# Antibody variants against a pyridoxamine 5'-phosphate oxidase domain protein

The target was a pyridoxamine 5'-phosphate oxidase N-terminal domain-containing protein from Lactobacillaceae.

Target sequence: MAKLLENNTLNELQTQVFNEAMTYVATVDEQGNPQLAPKGSLKVLDDKHLIFIEYSYGHTYENIKANGKVAASAWGLESKKAFRVEGKATLQKDTDFANEYLAGTGRENDVVTIIEIERIYALN

Starting antibody Fv, with each chain numbered sequentially: VH: EVQLVESGAEVKKPGSSVKVSCKASGDSSRVPVISWVRQAPGQGLEWMGGILRSLGIANYAQKFQGRVTITADESTSTAYMELSSLRSEDTAVYYCARVRMQFRGGNHYQYSLDVWGQGTTVTVSS VL: QSALTQPASVSGSLGQSVTISCTGSSSLIGPYNYVSWYQQHPGKAPNLMIYDTNRASGVSNRFSGSKSGNTASLTISGLQAEDEADYYCSSGLGFLHIVFGGGTKLTVL

Computed backbone of the complex, before any changes:
Amino acid sequence: MAKLLENNTLNELQTQVFNEAMTYVATVDEQGNPQLAPKGSLKVLDDKHLIFIEYSYGHTYENIKANGKVAASAWGLESKKAFRVEGKATLQKDTDFANEYLAGTGRENDVVTIIEIERIYALN
Amino acid sequence: EVQLVESGAEVKKPGSSVKVSCKASGDSSRVPVISWVRQAPGQGLEWMGGILRSLGIANYAQKFQGRVTITADESTSTAYMELSSLRSEDTAVYYCARVRMQFRGGNHYQYSLDVWGQGTTVTVSS
Amino acid sequence: QSALTQPASVSGSLGQSVTISCTGSSSLIGPYNYVSWYQQHPGKAPNLMIYDTNRASGVSNRFSGSKSGNTASLTISGLQAEDEADYYCSSGLGFLHIVFGGGTKLTVL
Repeated sequence: MAKLLENNTLNELQTQVFNEAMTYVATVDEQGNPQLAPKGSLKVLDDKHLIFIEYSYGHTYENIKANGKVAASAWGLESKKAFRVEGKATLQKDTDFANEYLAGTGRENDVVTIIEIERIYALN
Repeated sequence: EVQLVESGAEVKKPGSSVKVSCKASGDSSRVPVISWVRQAPGQGLEWMGGILRSLGIANYAQKFQGRVTITADESTSTAYMELSSLRSEDTAVYYCARVRMQFRGGNHYQYSLDVWGQGTTVTVSS
Repeated sequence: QSALTQPASVSGSLGQSVTISCTGSSSLIGPYNYVSWYQQHPGKAPNLMIYDTNRASGVSNRFSGSKSGNTASLTISGLQAEDEADYYCSSGLGFLHIVFGGGTKLTVL
């Protein structure tokens, strides 16, 4: 069912799906406990990275801070295609990049999370 | 106000490498992201890659993957583009440019290259 | 091979209007994918003119950008001699993945 793709770069359809669909982000704590949360601000940064704004500061945030391990999945309602990426997340707060990215959003004091894509799966 | 100043022109032999620098002057805190764009004589603009400076996160156009390396030195506010295994087809003007990110509401952004370096001419000849 | 298609050339007479098109896939030009326009005079670096429908600082209101479906358009009214230049559209899959159109040479007659 799930198929690991040969490369770790998003194509046009995958980019559209992650930019348009509600994306869920999975993380794990140091004890192996999973968390799954929707990240409505998640979008494509480029064909090797996803980006979202963290403003809830729950277990997803704490898990990323601790180990950076993430997966993100989205289902395109129009295309009927679903994809999962797996990778490593890093956090940005009060950096020049974060300040520019957050300007005008109402989240100017929050955290930017960047996901480096390591693997891409087609789910259907 | 921000300016991008590139290193001087280079003449290179086939098979060698070139490393072009791009220094941000003025308020360099307003240059978190740099793109590199080249233009061969009489040709259009071609995006090569870019870098998010503070994290060293770089990405490259597929055409240049494996031959281009983009890096940044935060202490000197300078980004670098290195292109290896040069061929005559790599003769071009190489620009750096600041990428601006402008929020449009609803989780959507506009991206533009609003500040450009003066360009670095690289000539590859035998 | 550019994923953004522009006409190779357009022309117009002094004082008239001209429109330059830029067409791409829905992932490059669509409701939430914004196009920027650049002007380039010979021997000079490109200059940002339009980002989506907004003019860059100092750009004349004779320049306007629009988008319909998967086509973005740059319209230049009241053509002047200095408008003769190459014009490029750009978009991308993200800000570290940018695509340029092939460019359009504008000739002012």

All structures and outcomes here were predicted by computation, and none was measured in an experiment.

## 1. Heavy-chain Ile57→Leu + light-chain Phe95→Thr

In the starting design, the first reference, heavy-chain Ile57 rested against target His49 and Ile114, and light-chain Phe95 against target Leu45 and Phe97. The variant was predicted to perform on par with the reference and was set aside. Leu57 retained only His49, and Thr95 merely grazed its two partners, suggesting that a large ring at 95 was dispensable.

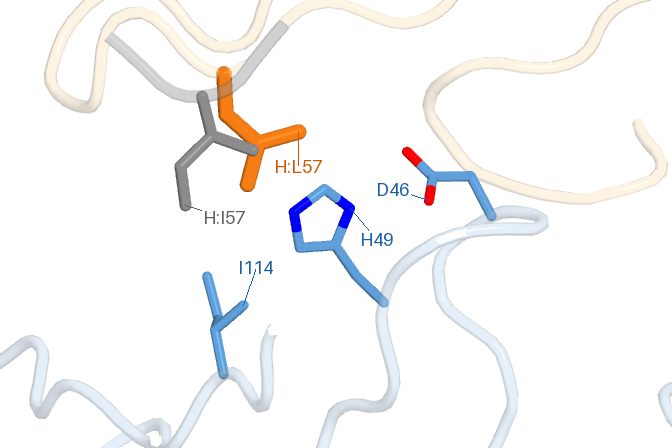
Heavy-chain Ile57→Leu, with the old side chain gray, the new one orange, and target Asp46, His49 and Ile114 blue. These views use one predicted model apiece and draw its polar contacts as dashes; the text goes by what most predictions agree on, which may be fewer bonds.

## 2. Light-chain Leu93→Met

Light-chain Leu93 made only glancing contact with target Thr15, Val44 and Leu45. In the modelled complex, the edit was affinity-neutral, and the reference stood. Met93 reached target Glu12, while heavy-chain Asn107 gained a backbone hydrogen bond to target Lys43 and heavy-chain Ile57 lost target Ile114. The site apparently tolerated a flexible nonpolar side chain.

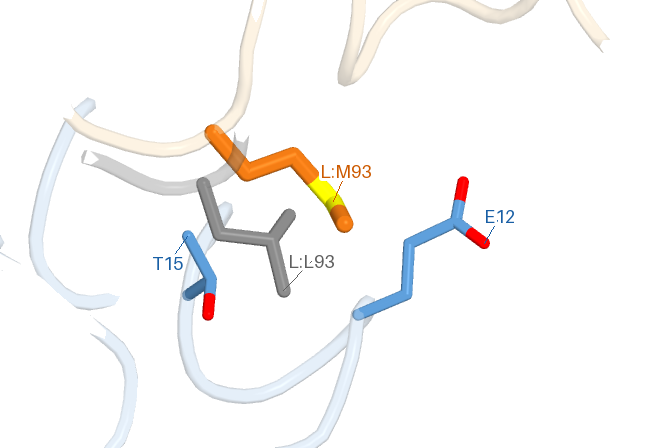
Light-chain Leu93→Met with target Glu12 and Thr15.

## 3. Heavy-chain Ile57→Leu

Heavy-chain Ile57 lay against two target strand residues, His49 and Ile114. This variant was expected to bind about as tightly as the reference and was not retained. Leucine, the same size but differently branched, kept His49 and gave up Ile114 at little apparent cost.

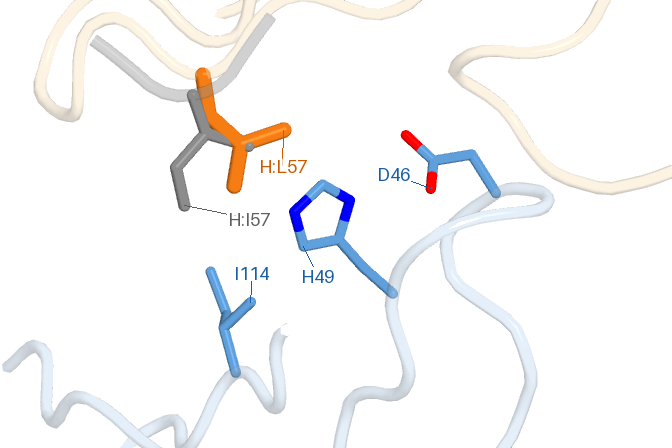
Heavy-chain Ile57→Leu with target Asp46, His49 and Ile114.

## 4. Heavy-chain Leu52→Ile + light-chain Leu93→Glu

Heavy-chain Leu52 contacted target Phe97, while light-chain Leu93 skimmed target Thr15, Val44 and Leu45. Computed affinity fell far below that of the reference, and the pair was dropped. The complex could not be modelled reliably, leaving no contacts to inspect. A negative charge near nonpolar target residues and target Glu12 may have been costly, but this variant could not separate the two edits.

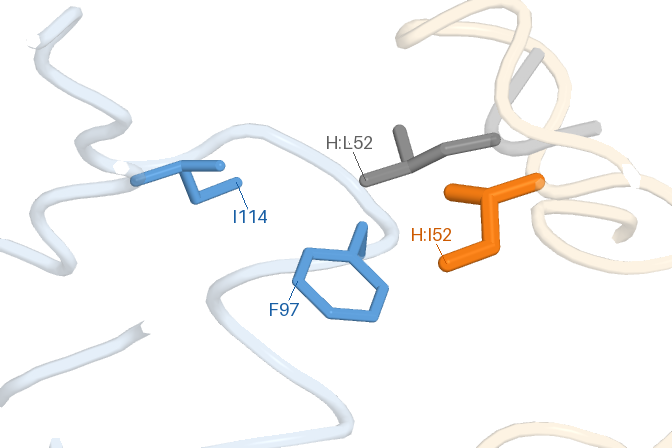
Heavy-chain Leu52→Ile with target Phe97 and Ile114.

## 5. Light-chain Leu93→Phe

An aromatic ring replaced light-chain Leu93, which sat just within reach of target Thr15, Val44 and Leu45. Against the target, the variant was predicted to perform far worse than the reference, so leucine stayed. No dependable binding arrangement emerged. Since methionine had been tolerated, the rigid ring was perhaps too bulky for the space.

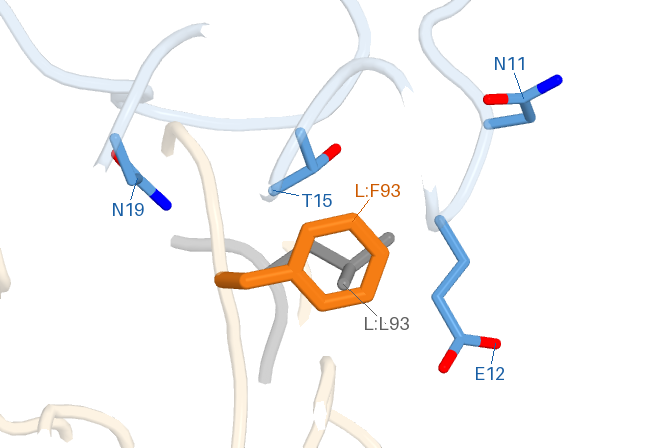
Light-chain Leu93→Phe, laid onto the earlier design's pose, with target Asn11, Glu12, Thr15 and Asn19.

## 6. Heavy-chain Leu52→Ile

Heavy-chain Leu52, in CDR-H2, leaned on Phe97 in a target helix. The edit was modelled as affinity-enhancing, and this variant became the reference. Ile52 touched the same residue, so the contacts did not explain the gain, although branching nearer the backbone may have improved the fit. The result also pointed to light-chain Glu93 as the likely liability in variant 4.

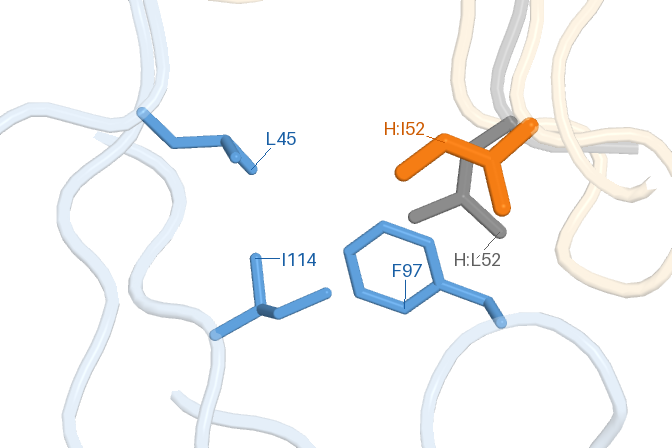
Heavy-chain Leu52→Ile with target Leu45, Phe97 and Ile114.

## 7. Heavy-chain Ser29→Phe + light-chain His97→Arg

Heavy-chain Ser29 brushed target Asp96, and light-chain His97 lay against target Asp47. The variant was predicted to bind about as tightly as the reference, and neither edit was kept. Phe29 remained peripheral, while Arg97 formed a salt bridge with Asp47. The cost of stripping water from the two charges may have offset their attraction.

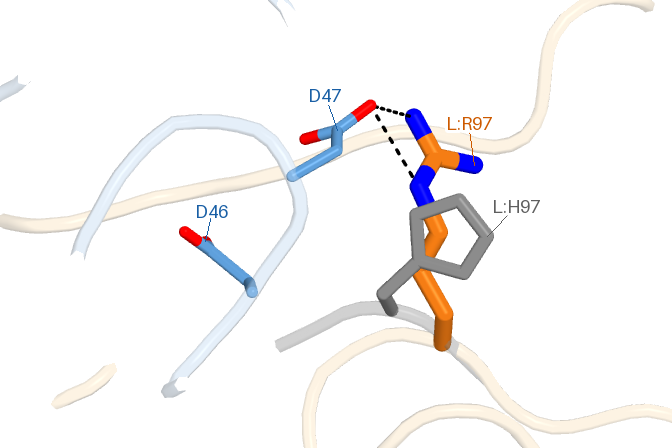
Light-chain His97→Arg with target Asp46 and Asp47.

## 8. Light-chain Phe95→Pro

Light-chain Phe95, in CDR-L3, touched target Leu45 and Phe97. Computed affinity improved, making this variant the reference. Pro95 kept only the Leu45 contact. Threonine had also removed the aromatic ring, in variant 1, without a gain, so smaller size alone seemed insufficient. Proline may have stiffened the loop while preserving a nonpolar contact.

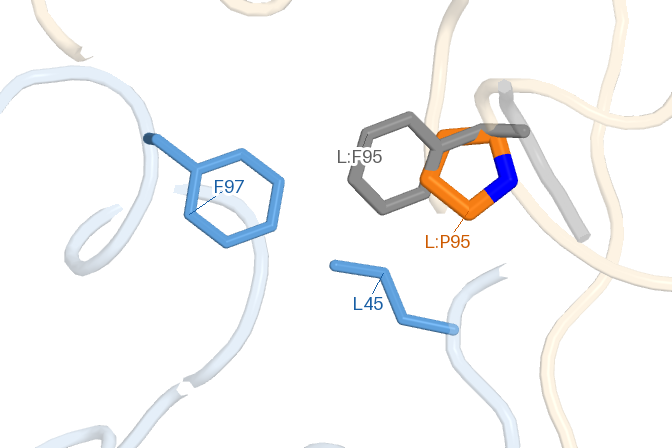
Light-chain Phe95→Pro with target Leu45 and Phe97.

## 9. Heavy-chain Ser29→Phe + heavy-chain Tyr109→Lys

Heavy-chain Ser29 scarcely reached target Asp96, whereas heavy-chain Tyr109 lay against target Lys43 and Tyr101 and hydrogen-bonded to the latter's backbone. The variant was predicted to perform worse than the reference and was discarded.

Phe29 stayed marginal, and Lys109 kept both Tyr101 interactions but lost Lys43. Heavy-chain Ile52 gained target Leu45, and heavy-chain Asn107 lost its hydrogen bond to the target Ser41 backbone. Trading a ring for a positive charge near Lys43 was the likelier cause, though neither edit was tested alone.

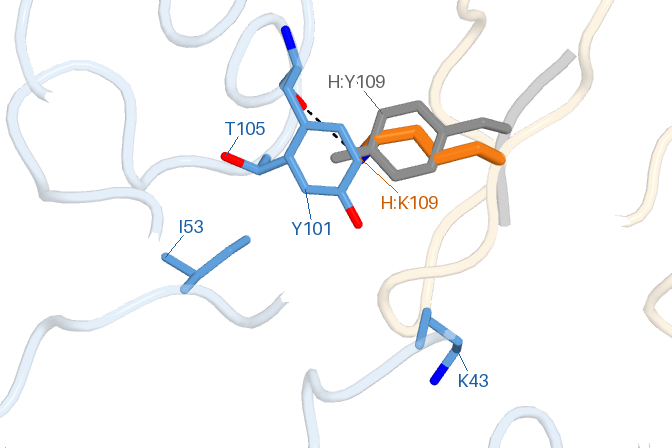
Heavy-chain Tyr109→Lys with target Lys43, Ile53, Tyr101 and Thr105.

## 10. Heavy-chain Phe103→Asn + heavy-chain Asn107→Thr

Heavy-chain Phe103 covered target loop residues Gly104 and Thr105, while heavy-chain Asn107 touched target Ser41 and hydrogen-bonded to its backbone. In the modelled complex, the pair was affinity-neutral and was not carried forward. Asn103 kept only Thr105. Thr107 lost the hydrogen bond but contacted target Ser41 and Lys43, so gains and losses may have balanced.

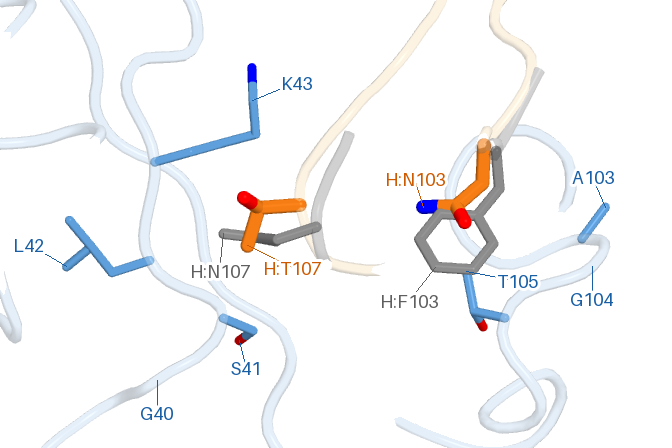
Heavy-chain Phe103→Asn + Asn107→Thr with target residues including Ser41, Lys43, Gly104 and Thr105.

## 11. Heavy-chain Leu55→Asn + heavy-chain Ile57→Leu

Heavy-chain Leu55 rested on target Gln92, and heavy-chain Ile57 on target His49 and Ile114. The variant was predicted to bind more tightly than the reference and replaced it.

Asn55 only grazed Gln92 and Ile114, while Leu57 held both His49 and Ile114. Heavy-chain Ser54 gained a hydrogen bond to Gln92 and contact with target Thr95, and heavy-chain Gln65 formed a hydrogen bond to target Lys48. CDR-H2 may have settled differently beside polar Gln92. Leu57 alone had been neutral in an earlier reference, suggesting a role for Asn55 or the combination, but Asn55 was never isolated.

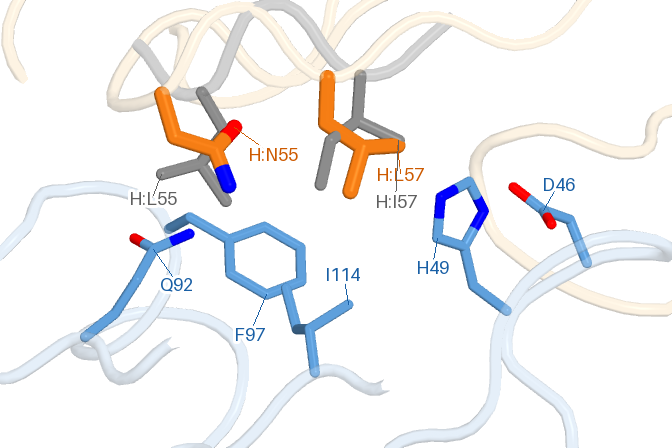
Heavy-chain Leu55→Asn + Ile57→Leu with target Asp46, His49, Gln92, Phe97 and Ile114.

## 12. Heavy-chain Ser29→Leu

Heavy-chain Ser29, in CDR-H1, had only faint contact with target Asp96. Computed affinity was on par with the reference, and serine remained. Leu29 hardly touched Asp96 either. Heavy-chain Val31 gained a backbone hydrogen bond to Asp96 and heavy-chain Arg100 added contact with target Glu100, without evident benefit. Position 29 seemed too peripheral to matter much.

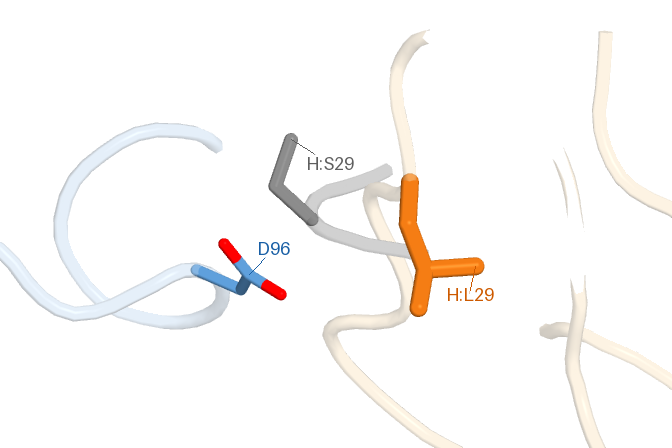
Heavy-chain Ser29→Leu with target Asp96.

## 13. Light-chain Leu96→Asn

Light-chain Leu96 sat against Asp46 in a target strand. The variant was predicted to perform worse than the reference and was dropped. Asn96 hardly reached Asp46, and light-chain Ser27 and Leu93 lost their packing against target Glu12 and Thr15, respectively. A new backbone hydrogen bond from heavy-chain Asn107 to target Lys43 did not compensate. Leucine's nonpolar bulk probably helped seat the light chain, even beside a charged residue.

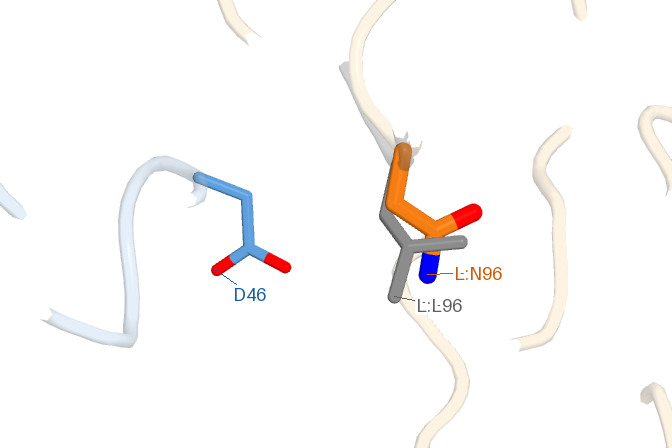
Light-chain Leu96→Asn with target Asp46.

## 14. Heavy-chain Arg100→Asn

Heavy-chain Arg100, in CDR-H3, formed a salt bridge with Glu100 in a target helix. The edit was modelled as affinity-reducing, so arginine stayed. Short, neutral Asn100 made only slight contact with the glutamate, and the loss of charge and reach probably explained the decline.

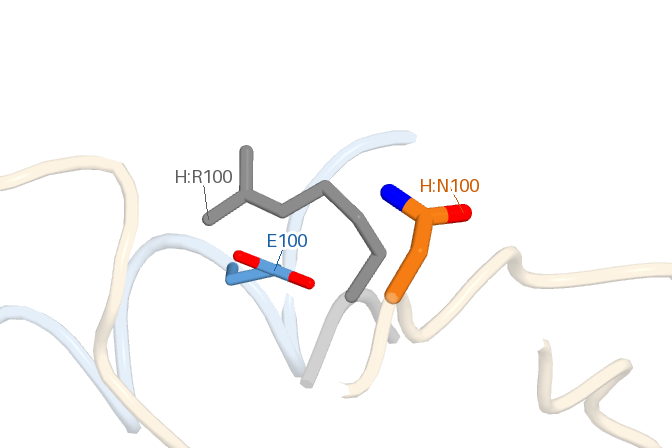
Heavy-chain Arg100→Asn with target Glu100.

## 15. Heavy-chain Asn107→Gly

In this reference, heavy-chain Asn107 touched target Ser41 and hydrogen-bonded to the backbone of target Gly40. Computed affinity declined, and the reference stood. Gly107 only brushed target Lys43, and heavy-chain Tyr109 lost its contact with that lysine. Since threonine had been tolerated in variant 10, the position seemed to need a side chain, perhaps to fill space or restrain the loop.

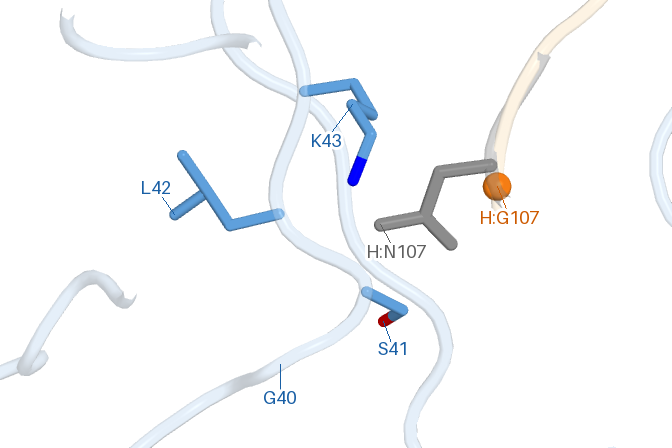
Heavy-chain Asn107→Gly with target Gly40, Ser41, Leu42 and Lys43.

## What the predictions favored

The best design was variant 11, predicted to bind far better than the start. It carried heavy-chain Leu52→Ile + Leu55→Asn + Ile57→Leu and light-chain Phe95→Pro.

Final sequence: VH: EVQLVESGAEVKKPGSSVKVSCKASGDSSRVPVISWVRQAPGQGLEWMGGIIRSNGLANYAQKFQGRVTITADESTSTAYMELSSLRSEDTAVYYCARVRMQFRGGNHYQYSLDVWGQGTTVTVSS VL: QSALTQPASVSGSLGQSVTISCTGSSSLIGPYNYVSWYQQHPGKAPNLMIYDTNRASGVSNRFSGSKSGNTASLTISGLQAEDEADYYCSSGLGPLHIVFGGGTKLTVL

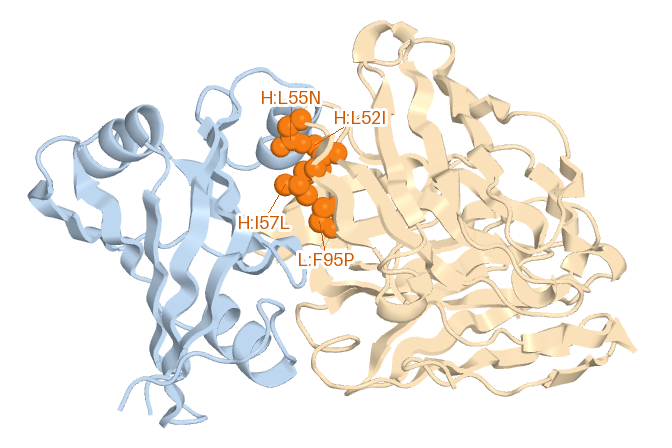
The final complex, with the target pale blue, the binder pale orange, and side chains that differ from the start as orange spheres.

Around target Phe97, the predictions favored nonpolar cover from heavy-chain Pro32, Val33, Ile52 and Met101, although only position 52 was varied. They also favored a long positive side chain at heavy-chain 100 for target Glu100, and probably an aromatic one at heavy-chain 109 for target Lys43 and Tyr101. A small polar residue at heavy-chain 107 suited the target loop at Ser41.

Along the target's strands, the preferred residues were light-chain Pro95 against target Leu45, light-chain Leu96 against target Asp46, and heavy-chain Asn55 together with Leu57 near target Gln92, His49 and Ile114.

The predictions argued most strongly against phenylalanine, and probably glutamate, at light-chain 93, where leucine or methionine fitted. They also disfavored asparagine at light-chain 96 or heavy-chain 100, glycine at heavy-chain 107 and, less certainly, lysine at heavy-chain 109.